Biochemist: How does the starting nanobody sit on its target, a bacterial DUF1631 family protein, or possibly one domain of it?

Target: REEEAHAVALELTRREELSHRVSTGIRALARAEHLPADIVEFAAGPWADVAARAQDDQPGEDDPGGYLAAVTELFWLARPELAARSPERLEPAAVHVLRILREGLDRIGHDPGMTAAVLDRVAELH

Starting nanobody: DVQLVESGGGLVQAGGSLGLSCAASGTNIRLQVMGWYRQAPGKQREMVATSLSGALTAYADSAKGRFTISRDNAKNTVYLQMNSLKPEDTAVYYCNYLNGRPGGGDKSYWGQGTQVTVSS

This is the structural model for those sequences.
């Protein structure tokens, strides 16, 4: 059982635990916002890994790369009724979120086509 | 083990402001899901605000534009600033910590609550 305990300890690295914590938080916030499931799965999956990696790389900063703030913007964009209240903000917010999502996914080697699919999905909601 | 202590409640007139604090011990709040909930007499406890970080927050519709959740990681404390208070905001306010453990279900920890009363 010592070998199994060491393997469990190795698997519970700071990075993996941080990614799980970020994913848990994103899912909890998403339930409060009643967001589309596919947006939540992206944010709580690949994007949580991006954010956690940035947190691990720069532990002295609150939101390295702006990756957690980007979730807030993405959630706003995914709720057309909120965006309709401030239509002048829609395009600048979308452009800003697009840039950050591409940057973050590129840094972890994620497929650029997956980024485009998420952004197309958000556009379809409007 | 994990303890949450709310403070800052009190009596305030409608239109006024009040700041709540939640001091945590037994855990570090950095990148932990922290929230504020409230319960009025005869009603279910409801979410008011929740946060993973200063950059990632969510609010109930009733709180948007009036309430702000924030945190100070160095003080291990989460805050709720409440502005433009209304009598319907009267409730006991609870701090919440949601611990998402790998391989297990989430576990919530609650404080004892602090009373907020808004008079007309």
């Amino acid at each position: 059982r010592e070998e199994e305990a060491h393997a469990v300890a190795l698997e519970l690295t700071r990075r993996e635990e941080l990614s799980h914590r970020v994913s848990t938080g994103i899912r909890a916030l998403a339930r409060a916002e009643h967001l589309p499931a596919d947006i939540v799965e992206f944010a709580a999956g690949p994007w949580a890994d991006v954010a956690a990696r940035a947190q691990d790389d720069q532990p002295g900063e609150d939101d390295p790369g702006g990756y957690l703030a980007a979730v807030t913007e993405l959630f706003w964009l995914a709720r057309p009724e909120l965006a309709a209240r401030s239509p002048e903000r829609l395009e600048p917010a979308a452009v800003h979120v697009l840039r950050i999502l591409r940057e973050g996914l590129d840094r972890i080697g994620h497929d650029p086509g997956m980024t485009a699919a998420v952004l197309d999905r958000v556009a379809e909601l409007h | 083990d994990v303890q949450l202590v709310e403070s800052g409640g009190g009596l305030v007139q409608a239109g006024g402001s009040l700041g709540l604090s939640c001091a945590a011990s037994g855990t570090n709040i950095r990148l932990q899901v922290m929230g504020w909930y409230r319960q009025a007499p005869g009603k279910q406890r409801e979410m008011v605000a929740t946060s993973l970080s200063g950059a990632l927050t969510a609010y109930a519709d009733s709180a948007k534009g009036r309430f702000t959740i924030s945190r100070d990681n160095a003080k291990n404390t989460v805050y709720l600033q409440m502005n433009s208070l209304k009598p319907e905001d009267t409730a006991v306010y609870y701090c919440n910590y949601l611990n998402g453990r790998p391989g297990g279900g989430d576990k919530s920890y609650w404080g004892q609550g602090t009373q907020v009363t808004v008079s007309s």

Structural biologist: These structures and outcomes are all computed predictions, with no binding measured. Numbering is sequential along each chain, not by an antibody scheme.

The binder's CDR2 loop lies against the target's helices, with L52, A55 and L56 covering a largely nonpolar patch that includes target V22, G25, L29, L68 and A69. In CDR1, R30 hydrogen-bonds to target Q55 and the backbone of P59. In CDR3, P102 rests on target H20.

Biochemist: That design is our first reference. What does L56I do, given that this leucine touches target L29, L68 and V71?

Structural biologist: It is predicted to weaken binding. Isoleucine loses target V71, while binder M47 and A58 lose target A32 and L29, respectively. Branching nearer the backbone probably fits this patch less well.

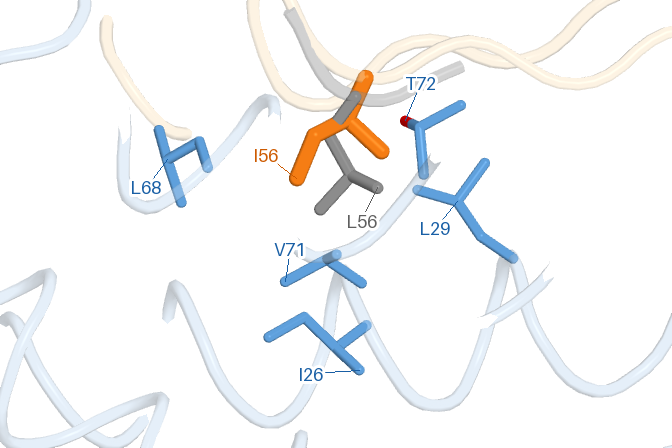
L56I, with the old side chain gray, the new one orange, and target I26, L29, L68, V71 and T72 blue. Here and below, any dashes link polar atoms that lie close in one sampled model; some don't hold up in repeat predictions, and the text doesn't count them.

Biochemist: Binder L52 lies against target V22 and G25. What about L52F?

Structural biologist: Predicted binding is about the same, so leucine stays. The ring keeps both contacts and adds target R21 and L68. There seems to be room for it, but the extra contact brings no evident benefit.

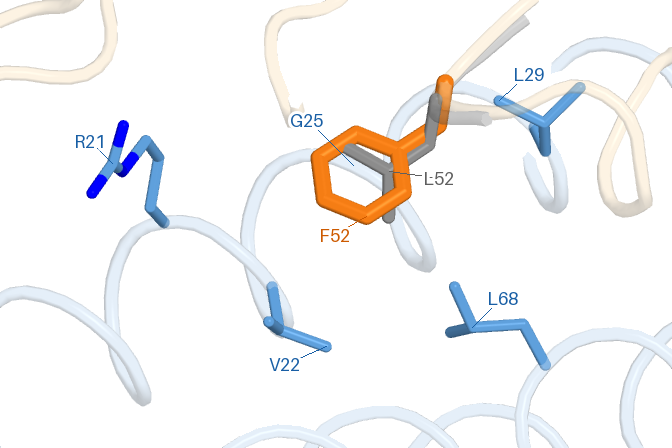
L52F among target R21, V22, G25, L29 and L68.

Biochemist: G54, in CDR2, has no consistent partner on the target. How does G54N fare?

Structural biologist: This change is predicted to strengthen binding, and it enters the reference. Asparagine only grazes target D62, while binder V33 gains target A28. Those contacts explain little; replacing a flexible glycine may steady the loop.

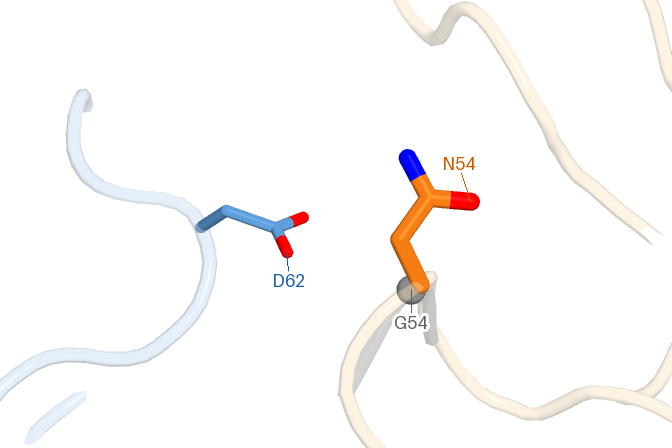
G54N beside target D62.

Biochemist: With N54 in place, binder L56 still meets target L29, L68 and V71. What does L56I do now?

Structural biologist: Again it is predicted to weaken binding. This time isoleucine keeps those partners, although binder V33 loses target A28. The two steps suggest that leucine's shape matters as well as its hydrophobicity.

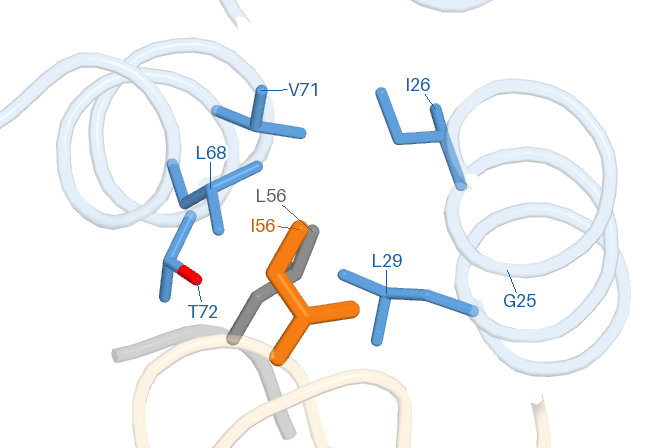
L56I with target G25, I26, L29, L68, V71 and T72.

Biochemist: In CDR3, D106 brushes target H20 and T24. What happens with D106L?

Structural biologist: The prediction hardly moves, and the reference stands. Leucine skims target T24 and R31, and binder R30 gains a hydrogen bond to the backbone of target Q55. The position is probably too peripheral for the lost charge to matter.

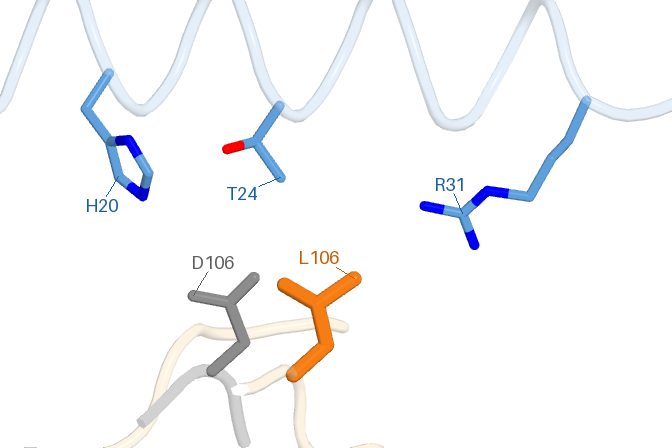
D106L near target H20, T24 and R31.

Biochemist: And L52G, at the leucine covering target V22 and G25?

Structural biologist: That is predicted to weaken binding greatly. The nanobody can no longer be placed reliably, so there are no new contacts to read. Target G25 has no side chain, and the binder probably needs bulk to fill the space over it.

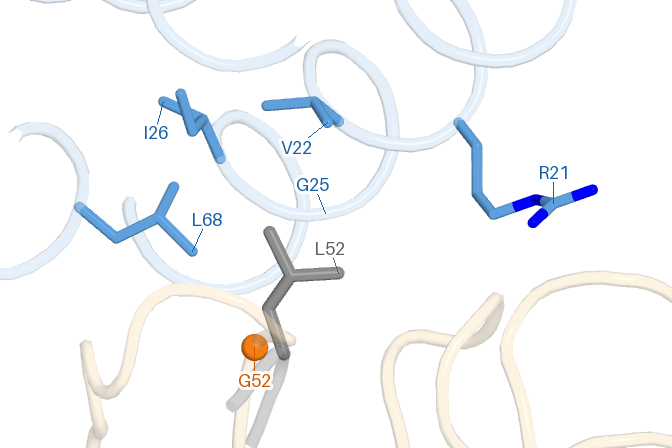
L52G laid onto the earlier design's pose, with target R21, V22, G25, I26 and L68.

Biochemist: Binder A55 touches target D63 and A69, and its backbone hydrogen-bonds to target T72. What follows from A55G?

Structural biologist: Predicted binding weakens sharply, and no dependable pose emerges. Losing the methyl group may both remove close packing and loosen the backbone that makes the hydrogen bond.

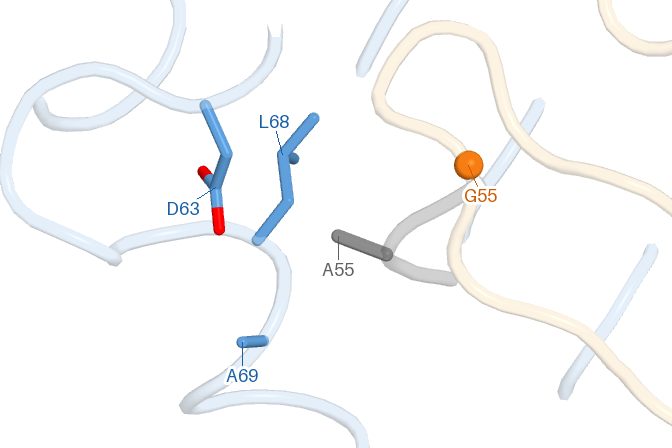
A55G laid onto the earlier design's pose, with target D63, L68 and A69.

Biochemist: R101, in CDR3, hydrogen-bonds through its backbone to target H20. What about R101K?

Structural biologist: Modelled binding is essentially unchanged, so arginine remains. Lysine preserves both the backbone bond and the positive charge, which probably explains the tie.

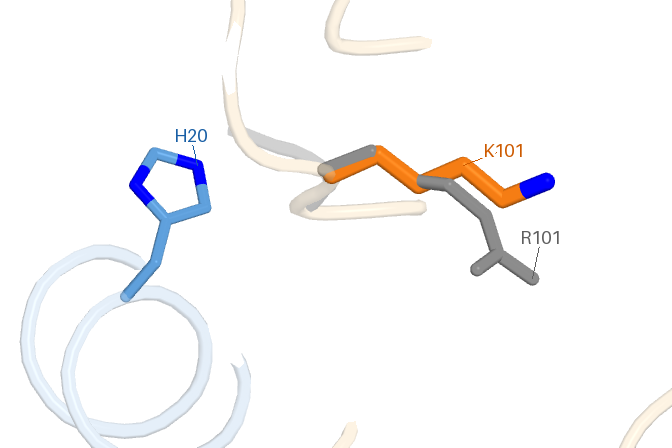
R101K beside target H20.

Biochemist: The next step is S51T, at a CDR2 serine in glancing contact with target L29. What is the effect?

Structural biologist: Predicted binding holds level, and serine stays. Threonine also just skims target L29, so its added methyl apparently finds little to rest against.

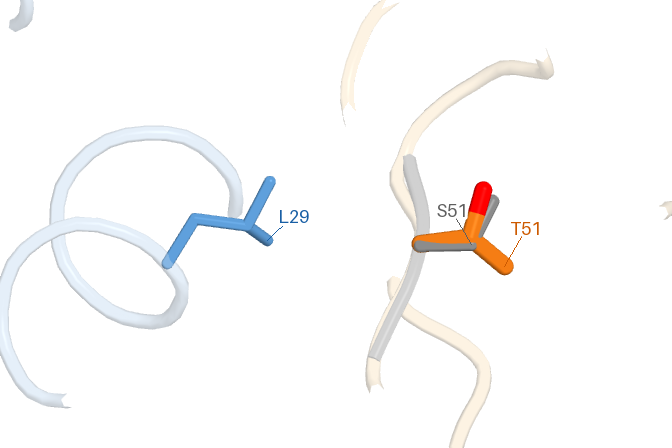
S51T near target L29.

Biochemist: A58, also in CDR2, sits against target L29. How does A58T compare?

Structural biologist: It is predicted to strengthen binding, and it joins G54N in the reference. Threonine still meets target L29. Elsewhere, binder R30 gains a hydrogen bond to the backbone of target Q55, binder L31 reaches target V22, and binder V33 trades target A28 for L29. The benefit may come from a small shift that seats CDR1 better.

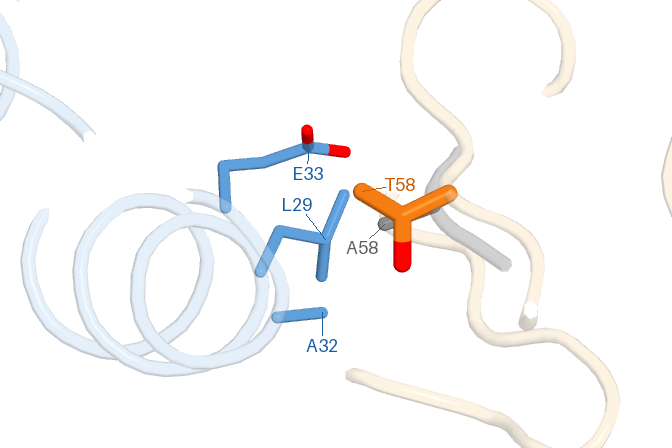
A58T with target L29, A32 and E33.

Biochemist: Binder S53 lightly touches target D62 and L68. What does S53P do?

Structural biologist: It is predicted to weaken binding severely, leaving the nanobody's placement uncertain. Since serine makes so little contact, the likelier cause is loop shape: proline restricts the backbone and removes its amide hydrogen.

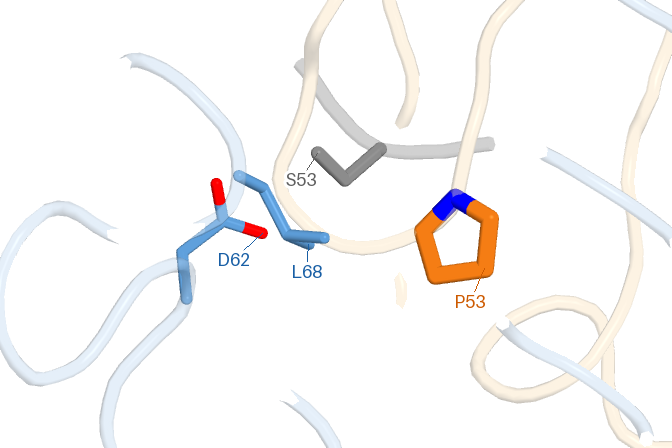
S53P laid onto the earlier design's pose, with target D62 and L68.

Biochemist: Binder R30 now hydrogen-bonds to the side chain and backbone of target Q55, rests on target P59, and bonds through its own backbone to target R21. What about R30S?

Structural biologist: The change is expected to weaken binding. Serine only grazes those residues, and CDR3 loses a hydrogen bond to target H20 and a salt bridge to target E17. Binder N54 and N73 gain hydrogen bonds to target D62, and binder L52 reaches target L68, but these apparently cannot replace arginine's long polar reach.

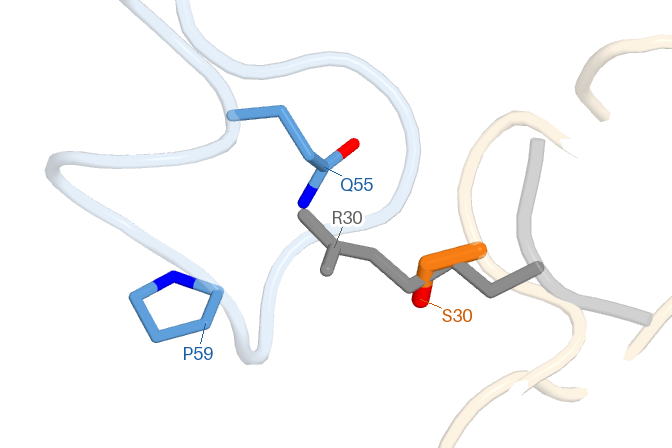
R30S beside target Q55 and P59.

Biochemist: In this reference, binder A55 contacts target D63, L68 and A69, with its backbone bonded to target T72. How does A55S fare?

Structural biologist: Predicted binding is much the same, so alanine is kept. Serine gains a hydrogen bond to target D62 and loses target L68, retaining the rest. Set beside glycine, this suggests that a small side chain is needed, whether polar or not.

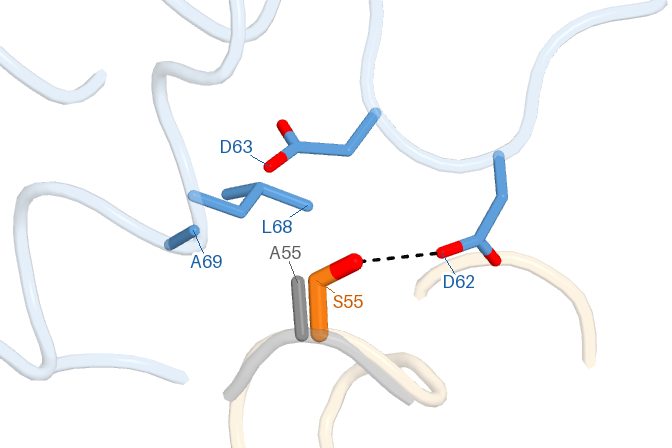
A55S among target D62, D63, L68 and A69.

Biochemist: In CDR3, the backbone of G100 hydrogen-bonds to target H20. What happens with G100S?

Structural biologist: Computed binding weakens. Serine settles on target T24, while binder R101 takes over the bond to target H20 and loses its salt bridge with target E17. Adding a side chain seems to rearrange the loop unfavorably, even though binder R101 moves away from the like charge of target R21.

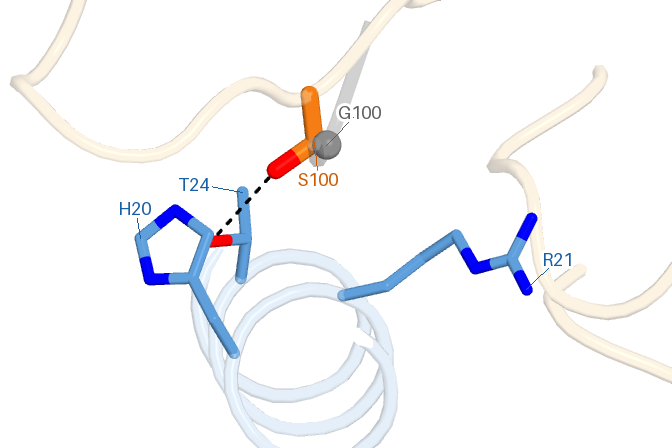
G100S with target H20, R21 and T24.

Biochemist: What about L52M, where the leucine still lies on target V22 and G25?

Structural biologist: It is predicted to weaken binding. Methionine keeps both contacts, but binder L31 slips from target V22 to R21, and binder R30 and G100 lose their backbone bonds to target R21 and H20. A flexible, unbranched chain may brace the interface less well than leucine or phenylalanine.

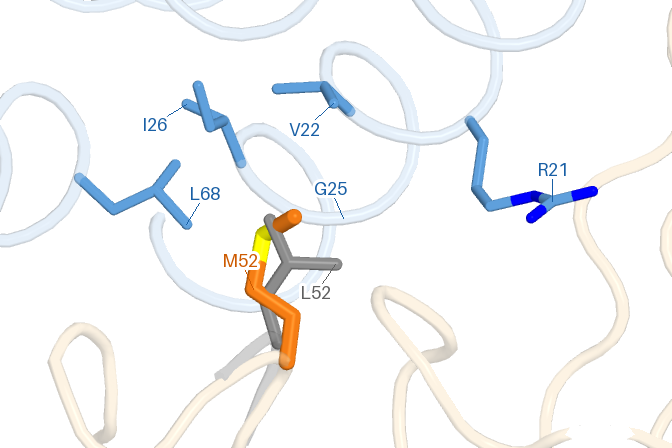
L52M among target R21, V22, G25, I26 and L68.

Biochemist: T50, in CDR2, now makes only faint contact with target L29. What does T50I do?

Structural biologist: It leaves predicted binding about where it is, and threonine stays. Isoleucine presses against target L29, but binder V33 loses that same residue, so one contact may simply replace another.

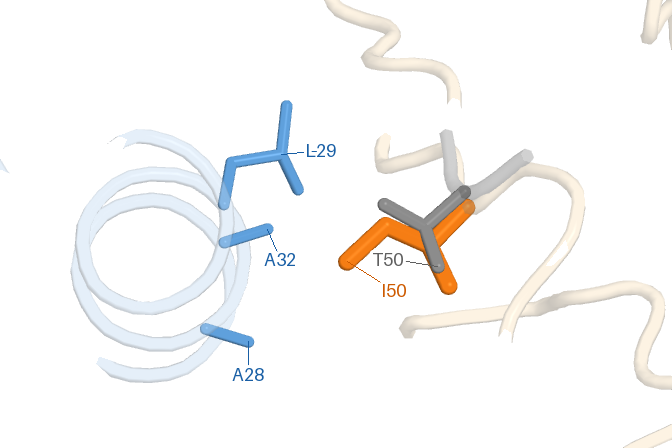
T50I near target A28, L29 and A32.

Biochemist: Which design comes out best overall?

Structural biologist: The one carrying G54N and A58T. Together they are predicted to strengthen binding greatly over the start, and the interface is modelled with confidence.

Final nanobody: DVQLVESGGGLVQAGGSLGLSCAASGTNIRLQVMGWYRQAPGKQREMVATSLSNALTTYADSAKGRFTISRDNAKNTVYLQMNSLKPEDTAVYYCNYLNGRPGGGDKSYWGQGTQVTVSS

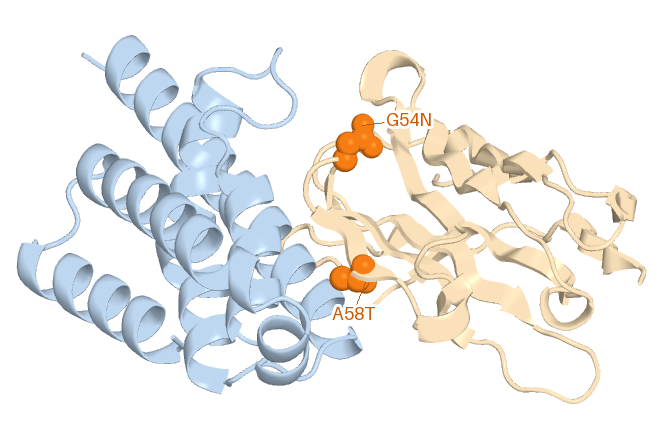
The whole final complex, with the target pale blue, the binder pale orange, and the changed side chains N54 and T58 as orange spheres.

Biochemist: So what does this target want from a binder?

Structural biologist: The predictions favor a CDR2 closely fitted to the target's helices. That means leucine or phenylalanine at binder position 52, over target V22 and G25; alanine or serine at binder 55, its backbone bonded to target T72; and leucine at binder 56, against target L29, L68 and V71. Binder N54 and T58 help, perhaps indirectly.

Around that core, they favor binder R30 reaching target Q55 and P59, and binder G100, which seems to let CDR3 engage target H20 and E17. The changes tried at binder 50, 51, 101 and 106 make little difference. Within the binder, the predictions argue most strongly against glycine at 52 or 55 and proline at 53, and also against methionine at 52, isoleucine at 56, and serine at 30 or 100.